# Minibinder design against a phage replication initiation protein

The target was a phage replication initiation protein of the NGO0469 family, from Hyphomicrobiales.

Target sequence: MAIIAKQSGNGDFQLAPEGQFAAICHKVIDCGTQTVDGQYGVQQKRQVIIGFELHGENQIGDGSGYMEDGRPHVVQQKFTLSLGEKSKLRPFLQSWRGRPFTDDELEGFDISKLIAAPCMVTIQHVTSVKGKTFANITGITPKLKSIETPRLANQATLFEIDPWDQVIFESLSKGLQDYISKSEEYQNRFGSSPSQPVDSFGDRNPPPVGDDDIPF

Starting binder: DEEFEEFAEDFIPYFEQVYFNYGAIESPEQMYELFLEFGGTKEMFVRMVREYGMDQYFPREELEELIEELLQ

Backbone model:
Amino acid sequence: MAIIAKQSGNGDFQLAPEGQFAAICHKVIDCGTQTVDGQYGVQQKRQVIIGFELHGENQIGDGSGYMEDGRPHVVQQKFTLSLGEKSKLRPFLQSWRGRPFTDDELEGFDISKLIAAPCMVTIQHVTSVKGKTFANITGITPKLKSIETPRLANQATLFEIDPWDQVIFESLSKGLQDYISKSEEYQNRFGSSPSQPVDSFGDRNPPPVGDDDIPF
Amino acid sequence: DEEFEEFAEDFIPYFEQVYFNYGAIESPEQMYELFLEFGGTKEMFVRMVREYGMDQYFPREELEELIEELLQ
Repeated sequence: MAIIAKQSGNGDFQLAPEGQFAAICHKVIDCGTQTVDGQYGVQQKRQVIIGFELHGENQIGDGSGYMEDGRPHVVQQKFTLSLGEKSKLRPFLQSWRGRPFTDDELEGFDISKLIAAPCMVTIQHVTSVKGKTFANITGITPKLKSIETPRLANQATLFEIDPWDQVIFESLSKGLQDYISKSEEYQNRFGSSPSQPVDSFGDRNPPPVGDDDIPF
Repeated sequence: DEEFEEFAEDFIPYFEQVYFNYGAIESPEQMYELFLEFGGTKEMFVRMVREYGMDQYFPREELEELIEELLQ
């Protein structure tokens, strides 16, 4: 079933149900430093994707964490890699671990350690006016002690942009490969110039990875 | 402004799920069609492209070409 036209709904990504589920982190993707030219001018932001398998039964309603074929539903979220006070990642991770970061931890936390860490996630749907629906992670907590700890069903994916692993990179979706290929780190590794080929891009001081899109 | 910001903040995670998971969005035109399907308007799309850093996903030149076409 690996490469078939999508007529039967046998894709890897089915809409995850709304509810609360036991989950386990199966994916951490370093997307590298992305250049964003928005309302606050040009900024450079390190981006990461964190993904989860849903396991077991919905804790607050009907439904299963598993797809029709028995594999877990997967959900993911992109974050700016920052533990600053206004970051979205910091409160997400603090809620997941069930305690705030210490000052020492805020100096550096290795997000690769999230692989295989269990949690409870809350899923809500967002539905467009024309009926397109997606699953959004709206809450995360420590796994409830009463619930059996899930085991990874998928092979875990840890993609670190350094050291570069071409096999893992090629295993990522085309959209992720395209996104990562625009990163500063990718361009420096595979570009033709060691000094950044685009002067404005290479002359930009990276802002501190931090506050949610608002400089001080 | 708050209505637009809430709309864009809902759309962007949806777009990213389609973009990263399926690889089905290969052009700004496809993003625009998805935006309309989500319930957006041409004016909101132009504003989103200029304010929400959509150059992360597509070259700025391609985005501006589409915007020019939409605004004529």

No laboratory measurements lay behind these structures or binding outcomes; all were computed predictions.

Candidate 1. Against the target, the Phe38Tyr variant was predicted to perform far worse than the starting design. Binder Phe38, in helix 2, had rested against target Ser128 and Phe134. Tyrosine added only a hydroxyl to that ring, yet the variant could not be placed on the target with confidence, leaving no new contacts to explain so large a drop. The starting design remained the incumbent.

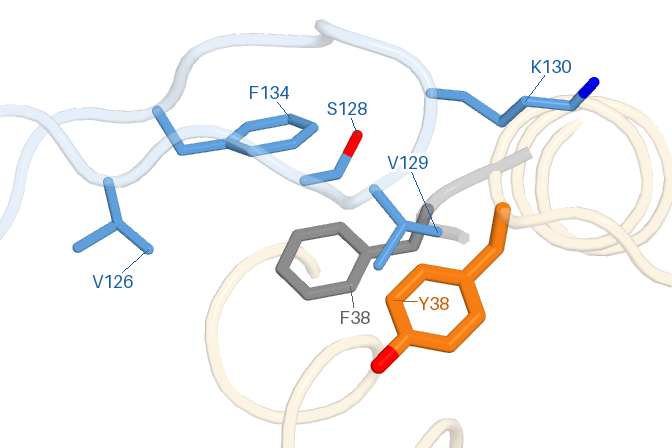
Binder swap Phe38Tyr, with the old side chain in gray, the new one in orange, and target Val126, Ser128, Val129, Lys130 and Phe134 in blue. Here and below, any dashes link polar atoms that lie close in one sampled model; the text goes by what most predictions agree on, which may be fewer bonds.

Candidate 2. With Tyr14Trp, predicted binding suffered badly. Binder Tyr14, in helix 1, had made an aromatic contact with target Phe134, and the swap left no reliable model of the complex. The larger indole may have fitted poorly beside that ring, although no structure could confirm a clash. Tyr14 was kept.

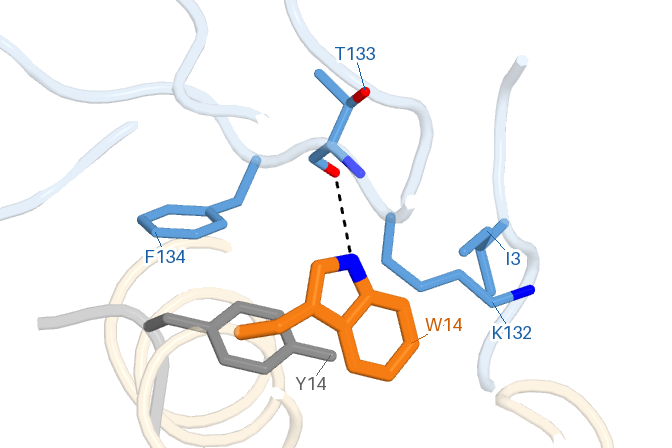
Binder swap Tyr14Trp, shown with target Ile3, Lys132, Thr133 and Phe134.

Candidate 3. With Pro13Gln, the design ranked far above the incumbent as a predicted binder. Binder Pro13 had lain against target Phe134 from within helix 1. Glutamine kept that contact and added a hydrogen bond to target Asn136. Binder Gln17 also gained a hydrogen bond to Asn136, while the backbone of binder Tyr57 lost its bond to target Lys182. Proline lacks a backbone NH and tends to distort helices, so the gain could have come from a more regular helix, from the new polar contacts, or from both. This candidate became the incumbent.

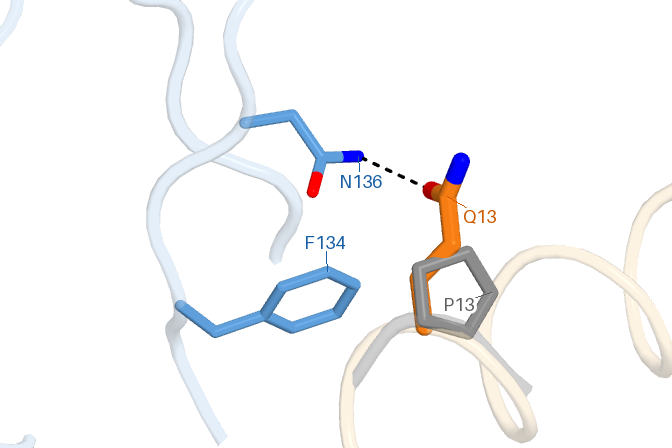
Binder swap Pro13Gln, shown with target Phe134 and Asn136.

Candidate 4. The computed effect of Asp55Asn was favorable for binding. Binder Asp55, in the loop after helix 3, had touched target Asp37 and hydrogen-bonded to its backbone. Asparagine did the same and also bonded to the backbone of target Thr35. The neutral amide probably helped by removing a negative charge next to an acidic residue and by supplying a hydrogen-bond donor. Elsewhere, binder Tyr57 recovered its backbone bond to target Lys182, binder Tyr19 and Gln56 lost their packing against target Tyr179, and binder Leu36 lost a backbone bond to target Lys130. Asn55 was carried forward with Gln13.

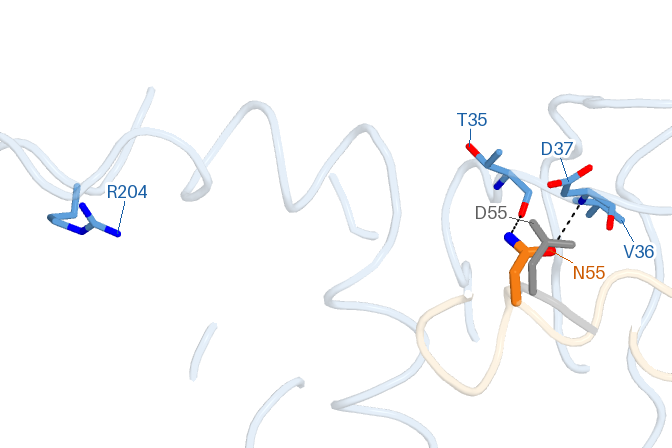
Binder swap Asp55Asn, shown with target Thr35, Val36, Asp37 and Arg204.

Candidate 5. Phe38Tyr, now made on the design carrying Gln13 and Asn55, was predicted to perform on par with the incumbent. Like phenylalanine, binder Tyr38 lay against target Ser128 and Phe134 and hydrogen-bonded to Ser128 through its backbone. Binder Gln17 traded its bond to target Asn136 for contact with Phe134, and binder Glu37 lost a salt bridge to target Lys132. The contrast with candidate 1 suggested that the cost of this swap depended on the rest of the binder, perhaps because the improved interface could better absorb a small change. The incumbent kept Phe38.

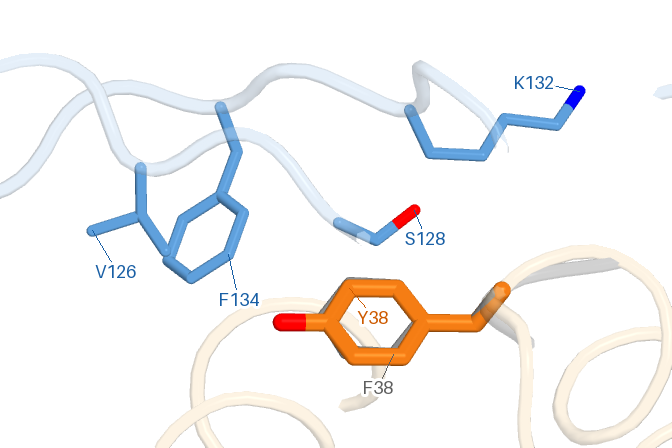
Binder swap Phe38Tyr, shown with target Val126, Ser128, Lys132 and Phe134.

Candidate 6. When Gln13Pro, Gln17Asn and Glu37Asp were combined, modelled binding suffered. The restored binder Pro13 only grazed target Phe134 and Asn136, without glutamine's hydrogen bond. Binder Gln17 had bonded to target Asn136 and the backbone of Ala135, whereas Asn17 held no lasting contact. In helix 2, binder Asp37 lost the salt bridge that glutamate had made to target Lys132 and merely brushed that region. The swaps at 17 and 37 each shortened a side chain by one carbon, probably leaving its polar group out of reach. Undoing candidate 3 likely contributed too, but the loss could not be divided among the swaps. None was kept.

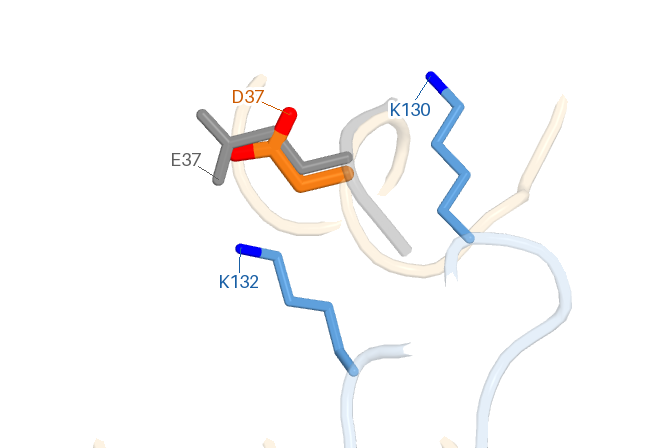
Binder swap Glu37Asp, shown with target Lys130 and Lys132.

Candidate 7. With Glu51Asp, the design ranked alongside the incumbent in predicted binding. At this helix 3 position, either acid touched target Gln39 and formed a hydrogen bond with it between main chains. That bond needed no particular side-chain length, which may explain why shortening was tolerated here. Binder Tyr57 lost its backbone bond to target Lys182 at no evident cost. Glu51 stayed.

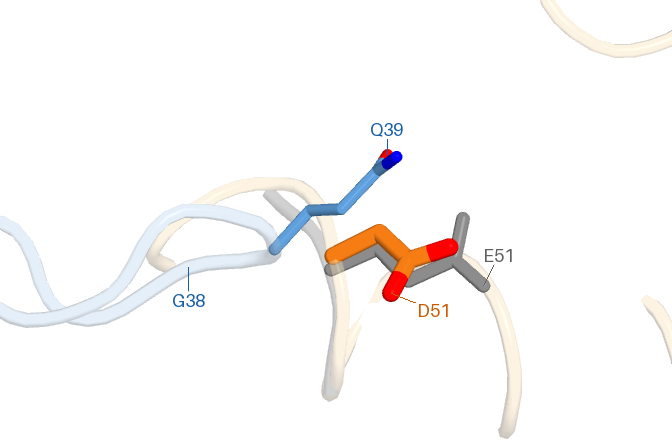
Binder swap Glu51Asp, shown with target Gly38 and Gln39.

Candidate 8. The joint effect of Asp10Asn, Phe38Tyr and Glu51Asp was computed to be neutral for binding. Binder Asn10, in helix 1, sat against target Val126 as aspartate had, and binder Tyr38 and Asp51 also preserved their predecessors' contacts. Elsewhere, binder Gln17 gained contact with target Phe134, and the backbone of binder Leu36 bonded to target Lys130. Hydrogen bonds from binder Gln17 to target Asn136 and from binder Asn21 to target Gln76 disappeared, as did the salt bridge from binder Glu37 to target Lys132. These shifts may have offset one another, and the incumbent was unchanged.

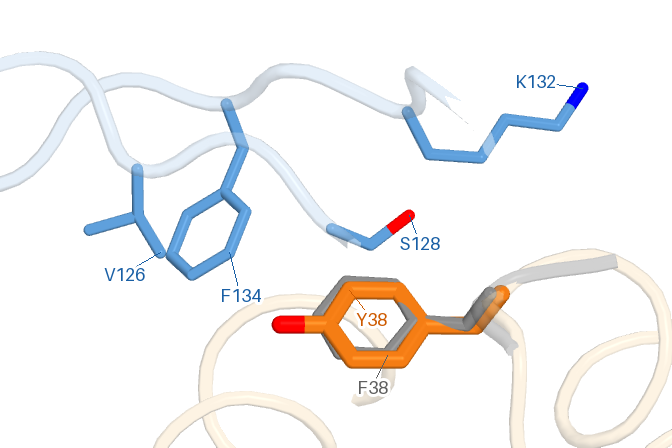
Binder swap Phe38Tyr, drawn among target Val126, Ser128, Lys132 and Phe134.

Candidate 9. Against the target, the variant with Asp10Asn, Tyr19Arg and Phe38Tyr was predicted to perform better than the incumbent. Each new binder residue kept the old partners: Asn10 met target Val126, Arg19 in helix 1 met target Gly175, and Tyr38 met target Ser128 and Phe134. New packing appeared along helix 1, where binder Tyr14, Gln17 and Phe20 reached target Lys132, Phe134 and Gly175, respectively. Binder Glu37 lost its salt bridge to target Lys132, and binder Tyr57 its backbone bond to target Lys182. Comparison with candidate 8 pointed toward Arg19, whose positive charge might have suited nearby target Asp178. However, no such salt bridge appeared here, and the two candidates also differed at position 51, so the credit remained uncertain. All three swaps entered the incumbent.

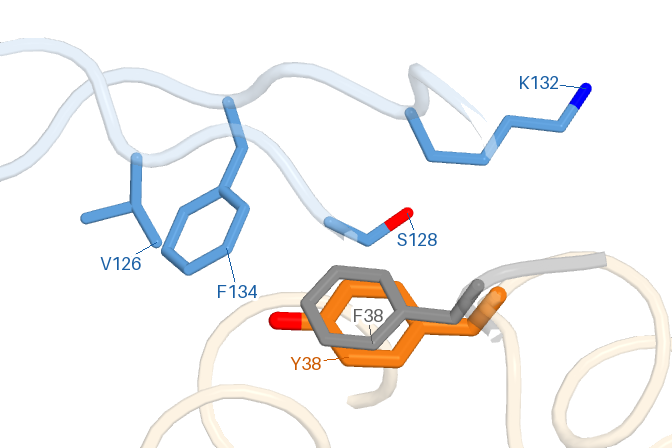
Binder swap Phe38Tyr, beside target Val126, Ser128, Lys132 and Phe134.

Candidate 10. With Gln13His, predicted binding was essentially unaffected. Binder His13 still touched target Phe134 but lacked glutamine's hydrogen bond to target Asn136. Binder Asn10 picked up contact with Phe134, while binder Tyr38 exchanged Phe134 for target Lys132. Since the hydrogen bond could go at little cost, the large gain in candidate 3 may have owed more to removing proline from the helix. Gln13 was retained.

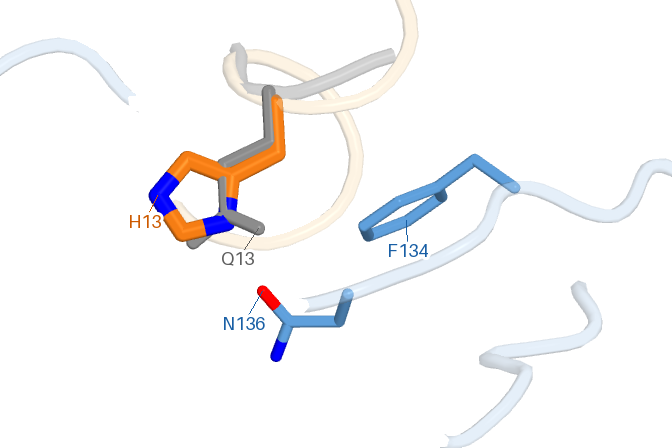
Binder swap Gln13His, shown with target Phe134 and Asn136.

Candidate 11. With Phe20Val, the design ranked far below the incumbent as a predicted binder. From helix 1, binder Phe20 had nestled among target Ile49, Lys78, Gly175, Leu176 and Tyr179, with its backbone hydrogen-bonded to target Ser173. The valine variant yielded no trustworthy bound arrangement. A short, branched side chain probably could not fill this largely hydrophobic pocket, and valine's weaker preference for helices may have added to the cost. Phe20 stayed.

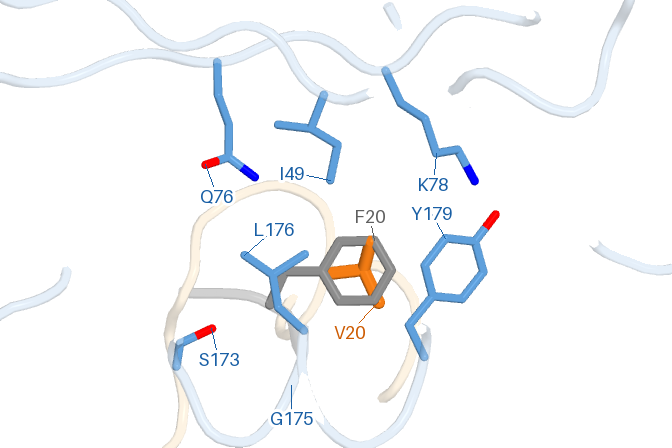
Binder swap Phe20Val, shown with target Ile49, Lys78, Ser173, Gly175, Leu176 and Tyr179.

Candidate 12. The modelled effect of Gln56Lys was strongly unfavorable for binding. In the binder loop, Gln56 had lain against target Val36 and Tyr179 and hydrogen-bonded to the tyrosine. Lysine kept only the packing with Tyr179. Binder Asn55 also lost its bonds to the backbone of target Thr35 and Asp37, and binder Glu51 lost its main-chain bond with target Gln39. A new salt bridge from binder Arg19 to target Asp178, and packing between binder Asn21 and target Gln76, did not compensate. A positive charge near target Lys78 and Lys182 plausibly pushed the loop out of position. The swap was dropped.

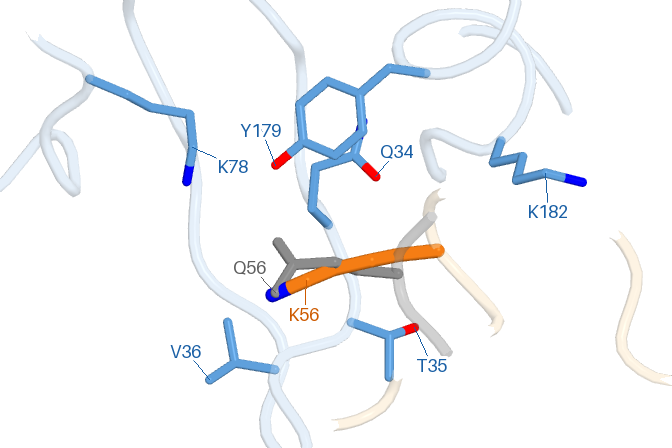
Binder swap Gln56Lys, shown with target Thr35, Val36, Lys78, Tyr179 and Lys182.

Candidate 13. Against the target, the Gln56Glu variant was predicted to perform on par with the incumbent. Nearly identical to glutamine in shape, binder Glu56 preserved the contacts with target Val36 and Tyr179, adding a hydrogen bond to target Gln47 and a salt bridge to target Lys78. The cost of stripping water from a charged group may have cancelled those gains. Taken with candidate 12, this suggested a site that accepted negative charge much more readily than positive. The incumbent kept Gln56.

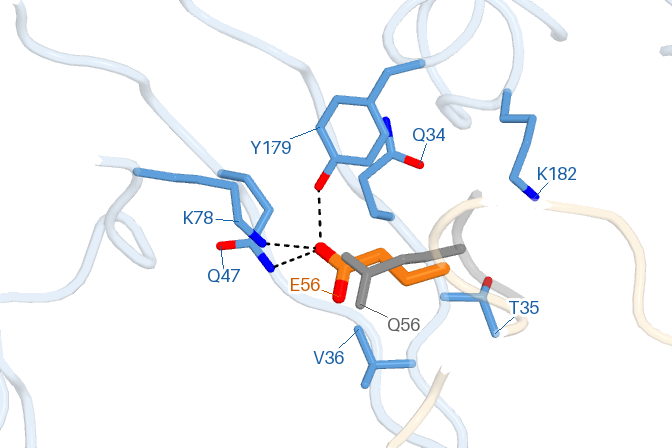
Binder swap Gln56Glu, shown with target Val36, Gln47, Lys78, Tyr179 and Lys182.

Candidate 14. With Glu16Phe, Tyr22Ile and Arg60Gln together, predicted binding suffered severely. In helix 1, binder Glu16 had formed a salt bridge with target Lys78, and binder Tyr22 had leaned on target Phe13 and hydrogen-bonded to its backbone. In helix 4, binder Arg60 had formed a salt bridge with target Asp37. No dependable complex emerged for the variant. The swaps removed complementary charges along with tyrosine's ring and hydroxyl, and any of those losses could have mattered. None of the swaps was carried forward.

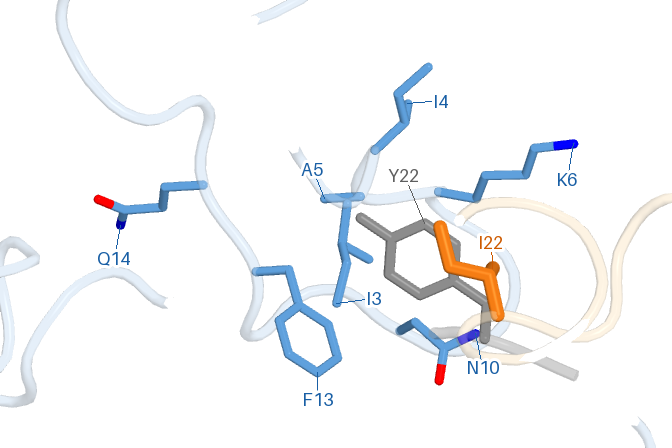
Binder swap Tyr22Ile, shown with target Ile3, Ala5, Lys6, Asn10, Phe13 and Gln14.

Candidate 15. With Asn10Val, Tyr14Leu and Tyr22Trp, the design ranked far below the incumbent in computed binding. Binder Val10 kept contact with target Val126 and added Phe134. Binder Leu14 held target Phe134 but lost Lys132, and binder Trp22 still touched target Phe13 but no longer bonded to its backbone. Binder Gln13 and Gln17 also came away from target Phe134, and binder Asn21 from target Phe13, although Asn21 gained packing with target Gln76 and binder Glu37 regained its salt bridge to target Lys132. Replacing the tyrosines may have changed how helix 1 was seated, but no single swap could be blamed. The incumbent stood.

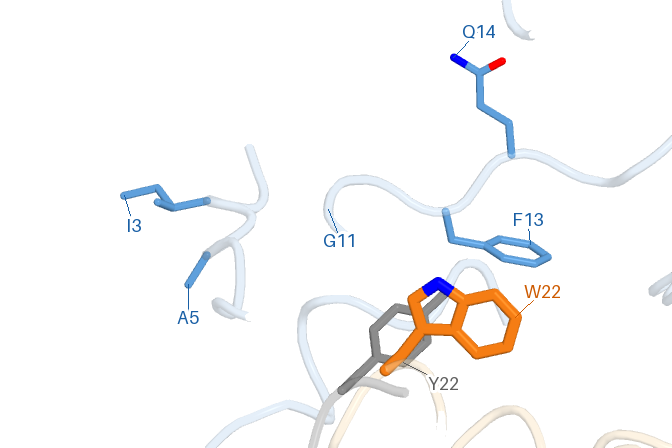
Binder swap Tyr22Trp, shown with target Ile3, Ala5, Gly11, Phe13 and Gln14.

The best design overall was candidate 9, which differed from the start by Asp10Asn, Pro13Gln, Tyr19Arg, Phe38Tyr and Asp55Asn. It was predicted to bind far better than the starting design, and its interface was modelled with confidence.

Final binder: DEEFEEFAENFIQYFEQVRFNYGAIESPEQMYELFLEYGGTKEMFVRMVREYGMNQYFPREELEELIEELLQ

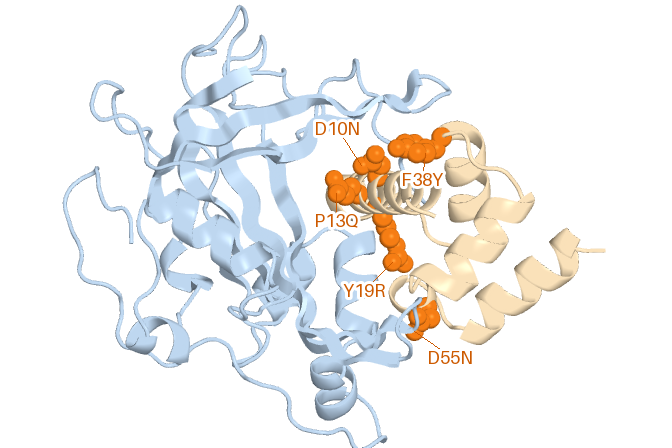
The whole final complex, with the target in pale blue, the binder in pale orange and the side chains that differ from the start as orange spheres.

The predictions favored a binder anchored by helix 1, with Phe20 in the pocket lined by target Ile49, Leu176 and Tyr179. Binder positions 13, 14, 17 and 38 gathered around target Phe134. Position 13 did well with glutamine or histidine, and position 14 did best with tyrosine. Position 38 accepted tyrosine as well as phenylalanine once Gln13 and Asn55 were present. Binder Glu16, Gln17, Tyr22 and Arg60 made polar contacts that appeared worth keeping, although they were replaced only in combinations. The apparent benefit of Arg19 carried the same caveat.

In the binder loop, the predictions favored neutral asparagine at 55, bonded to the backbone of target Thr35 and Asp37, and glutamine or glutamate at 56, against target Val36 and Tyr179. They weighed against proline at binder position 13, bulky tryptophan at 14, small valine at 20, acidic aspartate at 55 and positively charged lysine at 56.